# Designing a minibinder for a Streptomyces CBS domain-containing protein

The target is a CBS domain-containing protein from Streptomyces.

Target sequence: MTPMTSIPPMTTVLPRAHRSGRADGTGLTARDAMLHAPGPQVDDHMAVDVALSVLIGARVPHLLLQDEDGRCAGLVTRAQLTAHRGGSWFSDRTRLRDIPLDRGPFTASAAALGDAEAAMRVRILNVSPVVDDHGYALGVLALTP

Starting binder sequence: MKIRKVIFVDKINETYYLNTYDIDDIDNVEVESISEDEVKEYLKKYEAEKILSPGFSVYILKN

Structure prediction before any mutation:
């Protein structure tokens, strides 16, 4: 039996006559390629086990962290939450602030897509918040395999 | 096996879901649509960790 969840092909590639012949200095931005649903935003005082339950209840693959002004303060994935919940997820009440997760720099919405993706690869990130000029999350950029 | 129940309230659509899962098998979540009155009954019977947001609320039920 095949897995019930499948990701549709991310790439709908239009034929491109000459990629090297495109207009200079213009290309896709992070905003153009981002997924527009940033998901729930939580603060870093939240326990890992609580955050995992929020993620499950909201049926999202990741959570954004926000500061007290509502600006993006990080992103935590399901894998990161699962990896740090320990053997007894009620013990120690590890907080999001206590685990390694993406705390920035985040992807600027106007950044050239290639530059944004290269920066993510340097930081070994598969997903990054995309933020506006005020630091508010607009969505998330995911690298395709 | 430890079972967790999480109520998700979609404030925009006014829908309510009870998510039930084993904390050791989080890829297999039972989802049940419930009424607002049922949410009230759960919150009367159980203490809950409450996460309140503009578009949704999450209640993590305790014993």
């Amino acid at each position: 039996m095949t897995p019930m969840t499948s990701i549709p092909p991310m790439t709908t590639v239009l034929p491109r006559a000459h990629r090297s012949g495109r207009a200079d200095g213009t290309g896709l931005t992070a905003r153009d390629a981002m997924l527009h649903a940033p998901g729930p935003q939580v603060d870093d005082h939240m326990a890992v086990d609580v955050a995992l339950s929020v993620l499950i209840g909201a049926r999202v693959p990741h959570l954004l962290l926000q500061d007290e002004d509502g600006r993006c303060a990080g992103l935590v994935t399901r894998a990161q939450l699962t990896a740090h919940r320990g053997g007894s997820w009620f013990s120690d009440r590890t907080r999001l602030r206590d685990i390694p997760l993406d705390r920035g720099p985040f992807t600027a919405s106007a950044a050239a897509l290639g530059d944004a993706e290269a920066a993510m690869r340097v930081r070994i990130l598969n997903v990054s918040p995309v933020v506006d000029d005020h630091g508010y999350a607009l969505g998330v950029l995911a690298l395709t395999p | 096996m430890k079972i967790r129940k999480v109520i998700f309230v979609d404030k925009i659509n006014e829908t309510y879901y009870l998510n039930t899962y084993d904390i050791d098998d989080i890829d297999n979540v039972e989802v049940e649509s419930i009424s607002e009155d049922e949410v009230k009954e759960y919150l009367k019977k159980y203490e809950a960790e409450k996460i309140l947001s503009p578009g949704f609320s999450v209640y993590i039920l305790k014993n």

All structures and outcomes here come from computation, not from laboratory measurement.

## The target helix around Ser53 and Ile56

Would the binder mutation Tyr21Phe tighten or loosen the grip on the target?

Tighten it, by prediction. On the binder's second strand, Tyr21 hydrogen-bonds to target Ser53 and rests against Ile56. Phe21 lacks the hydroxyl and packs against both, suggesting that this spot prefers a nonpolar ring. This design becomes the baseline, the running best against which trials are compared.

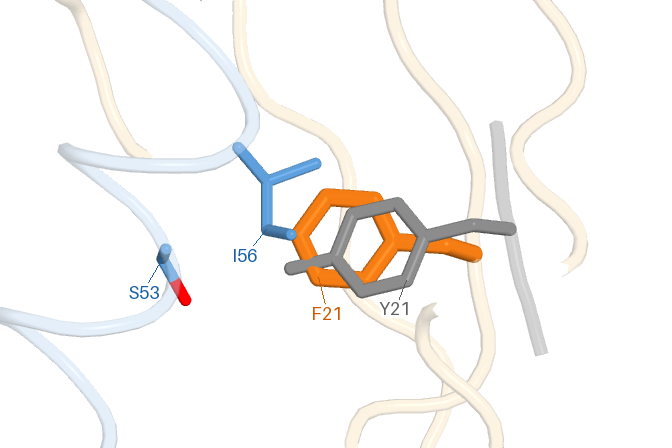
Tyr21Phe beside target Ser53 and Ile56, with the old side chain gray, the new one orange and target residues blue. These views use one predicted model apiece and draw its polar contacts as dashes; only those that persist from model to model count as bonds in the text.

Do Lys2Arg and Ile26Phe make the binder stick better?

No, predicted binding is far worse. Arg2 trades an unfavorable approach to target Arg85 for a salt bridge with Asp92. Phe26 reaches more of the target helix but loses isoleucine's contacts with Arg78, and the binder shifts, taking its Phe21 off target Ile56. The ring may be too bulky for this loop, though neither mutation is tested alone.

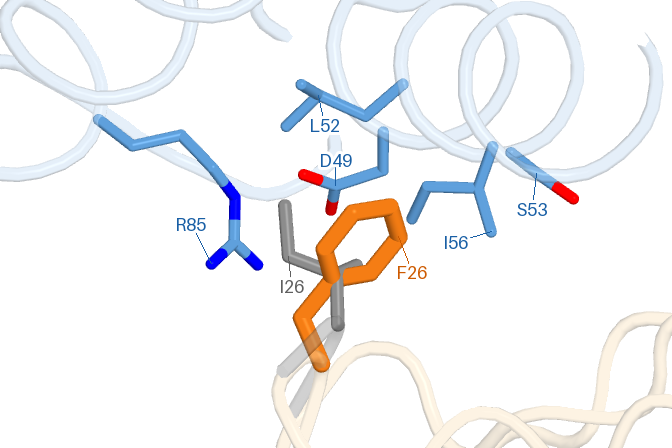
Ile26Phe near target Asp49, Leu52, Ser53, Ile56 and Arg85, with the old binder overlaid on the new pose.

Is it true that Ile23Asn and Ile60Gly would leave binding unaffected?

No, binding is expected to drop. Binder Ile23 lies against target Leu52 and Arg85, whereas asparagine only grazes Arg85. Glycine gives up binder Ile60's hold on target Val50 and Ser53, and the binder sits differently. Lost hydrophobic packing is a likely cause.

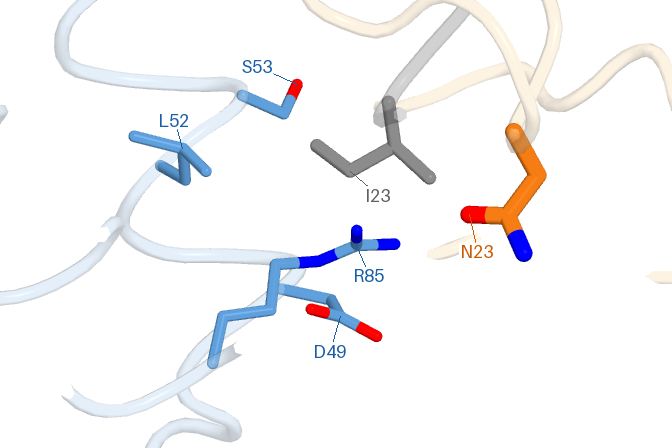
Ile23Asn with target Asp49, Leu52, Ser53 and Arg85.

## The helix end at target Gly57 and its surroundings

Would Asn19Tyr and Ser53Leu strengthen or weaken the binder's hold?

Neither, likely: predicted binding is about the same. Faint contacts become packing, with Tyr19 against target Ile56, Gly57 and Arg59, and Leu53 against target Pro40. Binder Phe56 leaves Pro40, however, so gains and losses may cancel. The baseline stays.

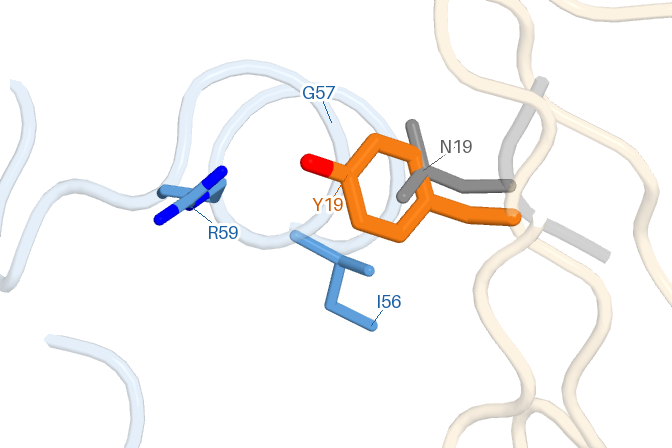
Asn19Tyr with target Ile56, Gly57 and Arg59.

Do Phe21Tyr, Ile26Pro and Glu49Pro improve binding?

No, they make modelled binding much worse. Tyr21 regains its hydrogen bond to target Ser53. Pro26 keeps a backbone hydrogen bond to target Arg78 but loses isoleucine's packing, and Pro49 loses light contact with target Met46 and Val50. Restoring tyrosine probably contributes, and proline may disturb the strand at binder position 49, but the effects cannot be separated.

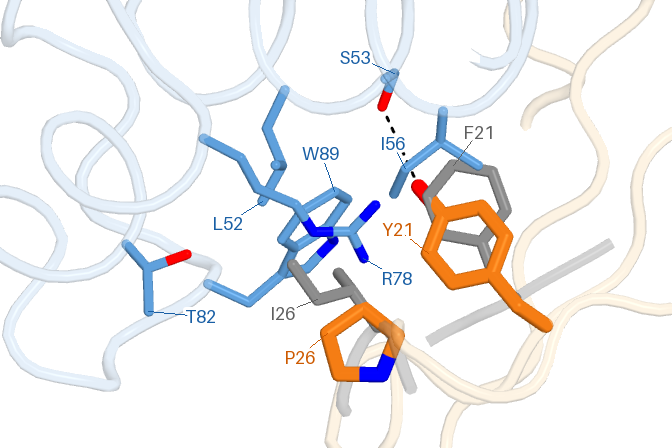
Ile26Pro and Phe21Tyr with target Leu52, Ser53, Ile56, Arg78, Thr82 and Trp89.

Is binding indifferent to Asn19Gln?

No, predicted binding falls. Asn19 only brushes target Gly57 and Arg59, while the longer glutamine packs against Gly57 and hydrogen-bonds to its backbone. Binder Val6 loses contact with target Ser53, but the contacts do not clearly explain the decline.

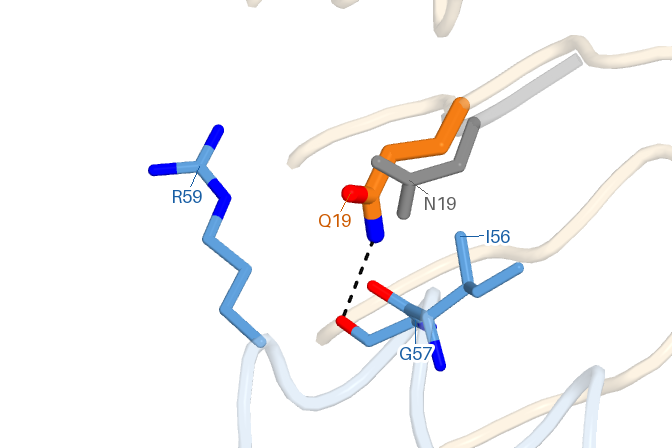
Asn19Gln with target Ile56, Gly57 and Arg59.

## The target surface from Val42 to Val54

Would Ile23Leu and Glu49Thr tighten or loosen the grip?

Tighten it, in the prediction, and both join the baseline. Leu23 keeps the packing against target Leu52 and the backbone hydrogen bond to Arg85, and now reaches Asp49, which also gains a salt bridge with binder Lys2. Thr49 loses glutamate's faint contacts. Leucine may fit better, or removing a negative charge may help near the target's Asp49.

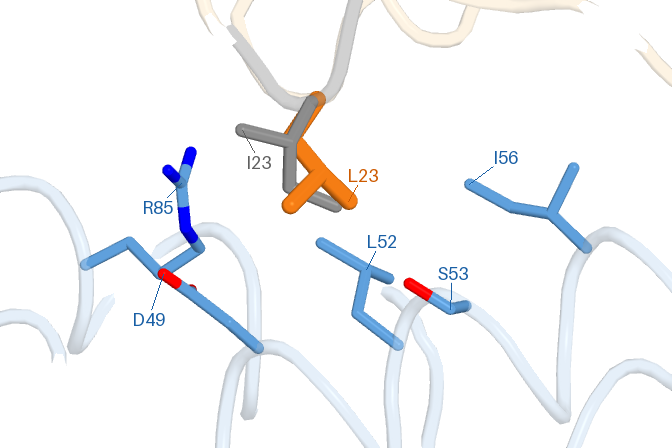
Ile23Leu with target Asp49, Leu52, Ser53, Ile56 and Arg85.

Do Phe8Leu, Phe21Val and Leu23Phe help the binder stick?

No, computed binding is far worse. The replaced side chains cover much of the target helix between Asp49 and Ala58. The mutant cannot be placed reliably on the target, so its contacts are unknown and no single mutation can be blamed.

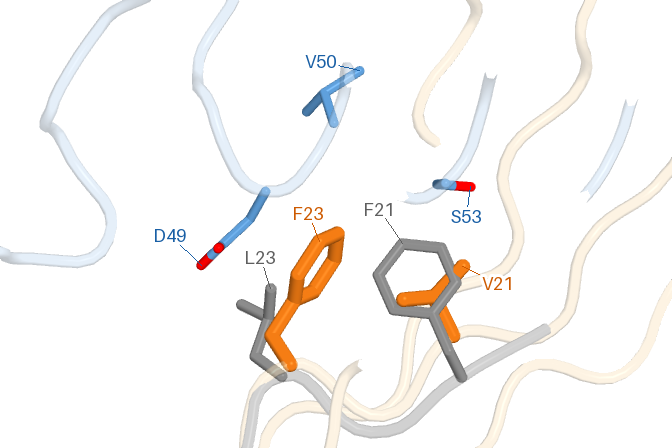
Leu23Phe and Phe21Val near target Asp49, Val50 and Ser53, with the old binder overlaid on the new pose.

Is it true that Glu36Lys and Ile51Val would make no difference?

No, predicted binding rises, and both are carried forward. On the binder's fourth strand, Val51 keeps isoleucine's contact with target Val54 and adds Val42. Position 36, on the binder's helix, has no lasting target contact before or after. Valine may fit this hydrophobic patch better, though the charge reversal could also matter.

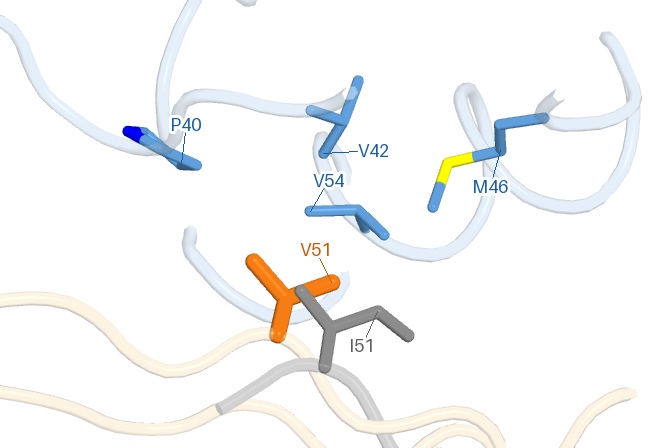
Ile51Val with target Pro40, Val42, Met46 and Val54.

Would Arg4Phe firm up or relax the hold?

Probably neither, as modelled binding hardly moves. Arg4 skims target Asp49 and Ser53, while phenylalanine packs against both and Val50. Losses elsewhere, including binder Leu23's backbone hydrogen bond to target Arg85, may offset this. The mutation is not kept.

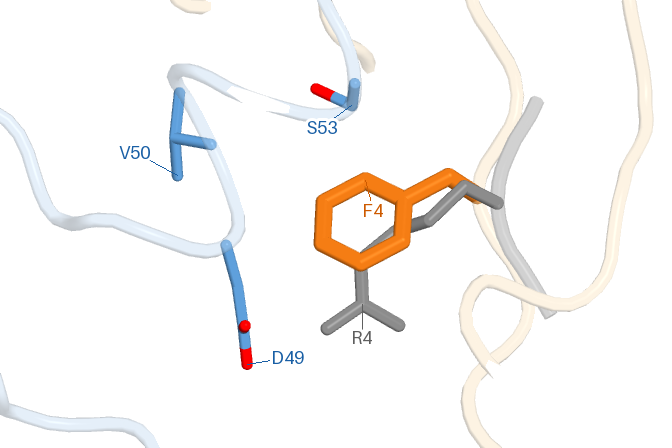
Arg4Phe with target Asp49, Val50 and Ser53.

## The edges of the interface

Do Phe8Leu and Ile26Pro make the binder stick better?

No, predicted binding stays roughly where it is, and the baseline stands. Leu8 keeps target Ala58 but loses Gly57, and Pro26 keeps target Ile56 but loses Leu52 and Arg78. New contacts from binder Asn19 and Phe21 to target Gly57 may compensate.

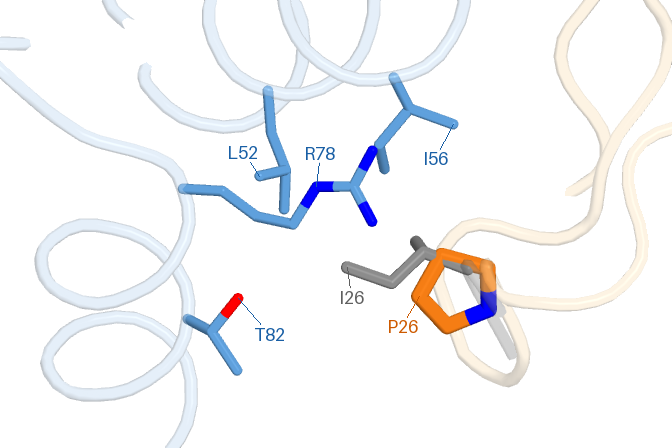
Ile26Pro with target Leu52, Ile56, Arg78 and Thr82.

Would Lys2Met and Phe56Gln leave binding unaffected?

Yes, essentially, by prediction, and neither is kept. Met2 gives up lysine's salt bridge with target Asp49 but also removes a positive charge near Arg85, perhaps an even trade. Gln56 only brushes target Gly39 and Pro40, whereas phenylalanine packs against Pro40.

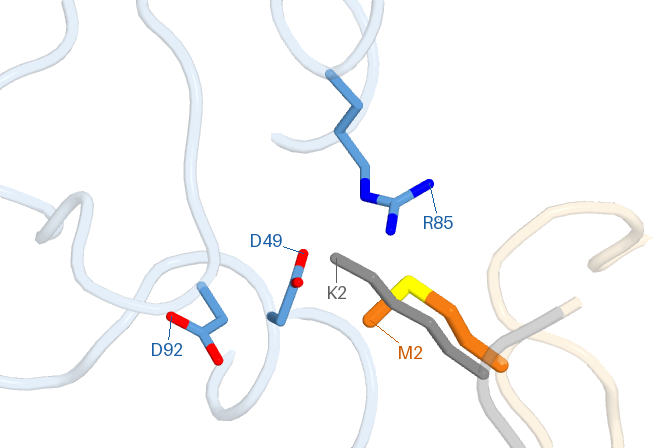
Lys2Met with target Asp49, Arg85 and Asp92.

Would Arg4Lys and Phe56Arg tighten or loosen the grip?

They are expected to loosen it. Binder position 4 stays marginal, while Arg56 loses the ring's contact with target Pro40, and binder Val51 comes off target Val42. A charged side chain may suit this nonpolar edge poorly, though the trial does not isolate it.

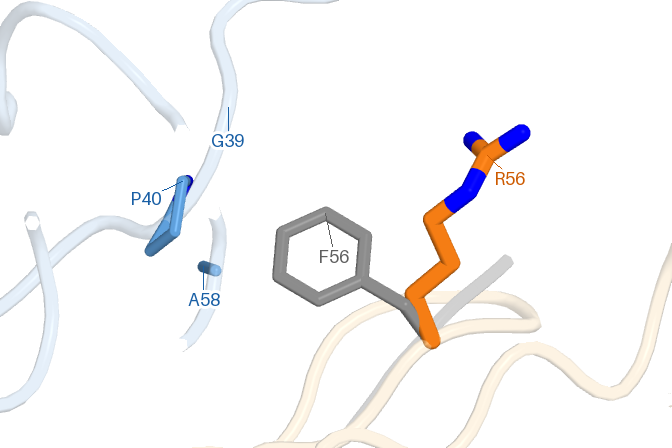
Phe56Arg with target Gly39, Pro40 and Ala58.

## The target helix and its flanking arginines

Does Phe21Met improve binding?

No, predicted binding is far weaker. Methionine keeps target Ile56 but loses Ser53, and binder Ile26, Val29 and Val31 lose contacts with target Arg78, Ile56 and Arg59, respectively. A rigid ring seems to seat this region in a way that a flexible chain cannot.

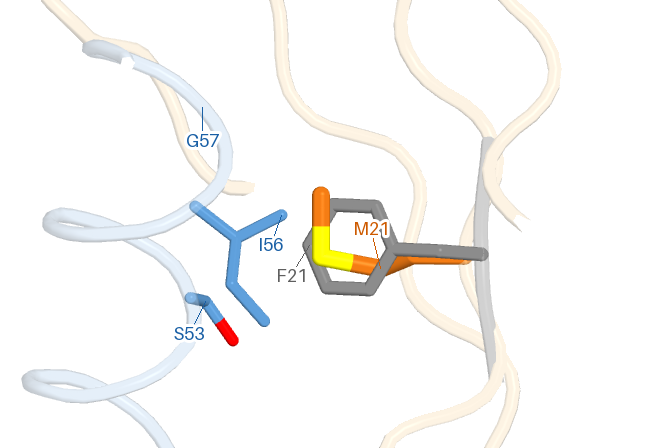
Phe21Met with target Ser53, Ile56 and Gly57.

Is it true that Ile26Pro, Val31Glu and Ile60Val would leave binding unchanged?

No, computed binding rises, and all three enter the baseline. Glu31 replaces valine's packing against target Arg59 with a salt bridge. Binder Val60 keeps target Ser53 and trades Val54 for Val50, while Pro26 retains only target Ile56. The new charge pair is a plausible contributor, but the credit belongs to the set.

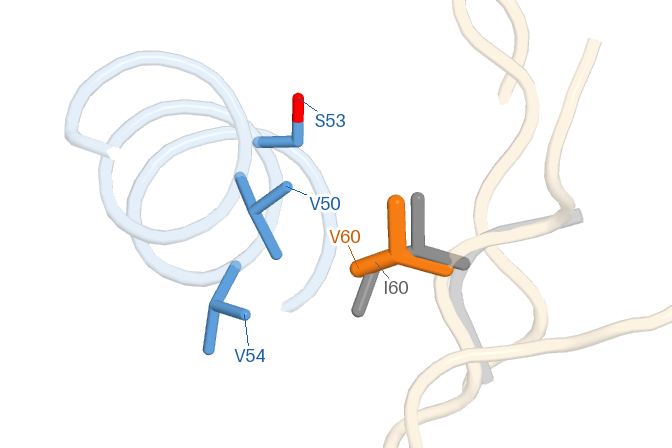
Ile60Val with target Val50, Ser53 and Val54.

Would Val6Asn and Leu23Tyr strengthen or weaken the hold?

Weaken it, according to the prediction. Asn6 replaces valine's packing against target Ser53 and Gly57 with hydrogen bonds to Ser53. Tyr23 keeps leucine's partners and reaches target Phe90, while target Asp49 switches its salt bridge from binder Lys2 to Arg4. The new bonds may not repay the cost of taking polar groups out of water.

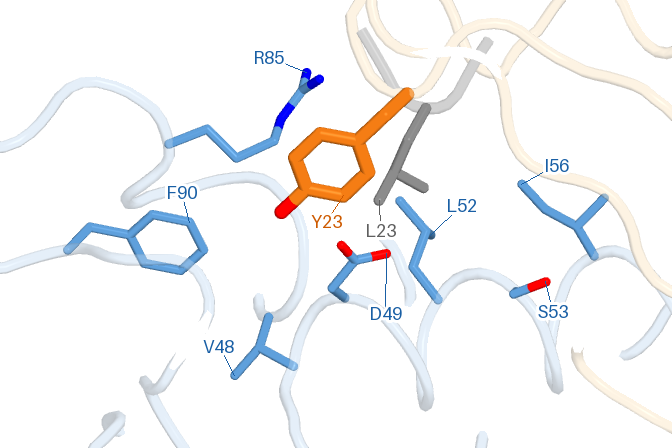
Leu23Tyr with target Val48, Asp49, Leu52, Ser53, Ile56, Arg85 and Phe90.

## The whole interface

The best design carries Tyr21Phe, Ile23Leu, Ile26Pro, Val31Glu, Glu36Lys, Glu49Thr, Ile51Val and Ile60Val. It is predicted to bind far better than the start, with a confidently modelled interface.

Final binder sequence: MKIRKVIFVDKINETYYLNTFDLDDPDNVEEESISKDEVKEYLKKYEATKVLSPGFSVYVLKN

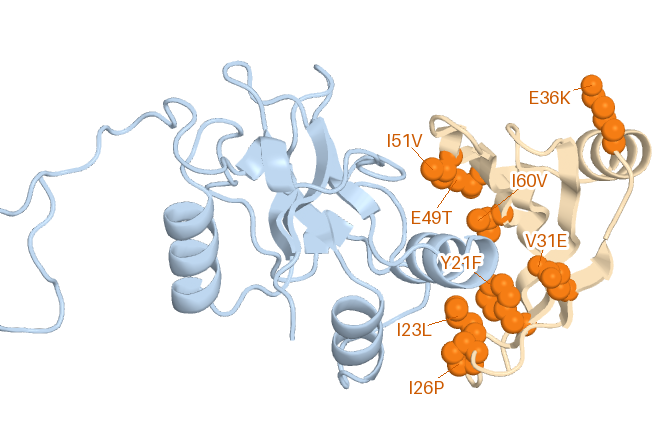
The final complex, with the target pale blue, the binder pale orange and side chains that differ from the start as orange spheres.

What does this target want from a binder?

The predictions favor a nonpolar face over the target helix from Asp49 to Ala58. The clearest preference is for phenylalanine at binder position 21, against target Ser53 and Ile56, where it beats both tyrosine and methionine. Mostly on the evidence of combined mutations, the favored binder surrounds it with Leu23, Phe8 and compact valines at 6, 51, 58 and 60, while its Phe56 covers target Pro40. At the rim, acidic binder residues Asp24, Asp27 and Glu31 pair with target Arg85, Arg78 and Arg59, respectively.

The predictions disfavor glutamine at binder position 19, and combinations that put asparagine at 6 or 23, aromatic rings at 23 or 26, proline at 49, arginine at 56 or glycine at 60. Extra contacts or hydrogen bonds do not reliably improve predicted binding, so each is best weighed against the packing it displaces.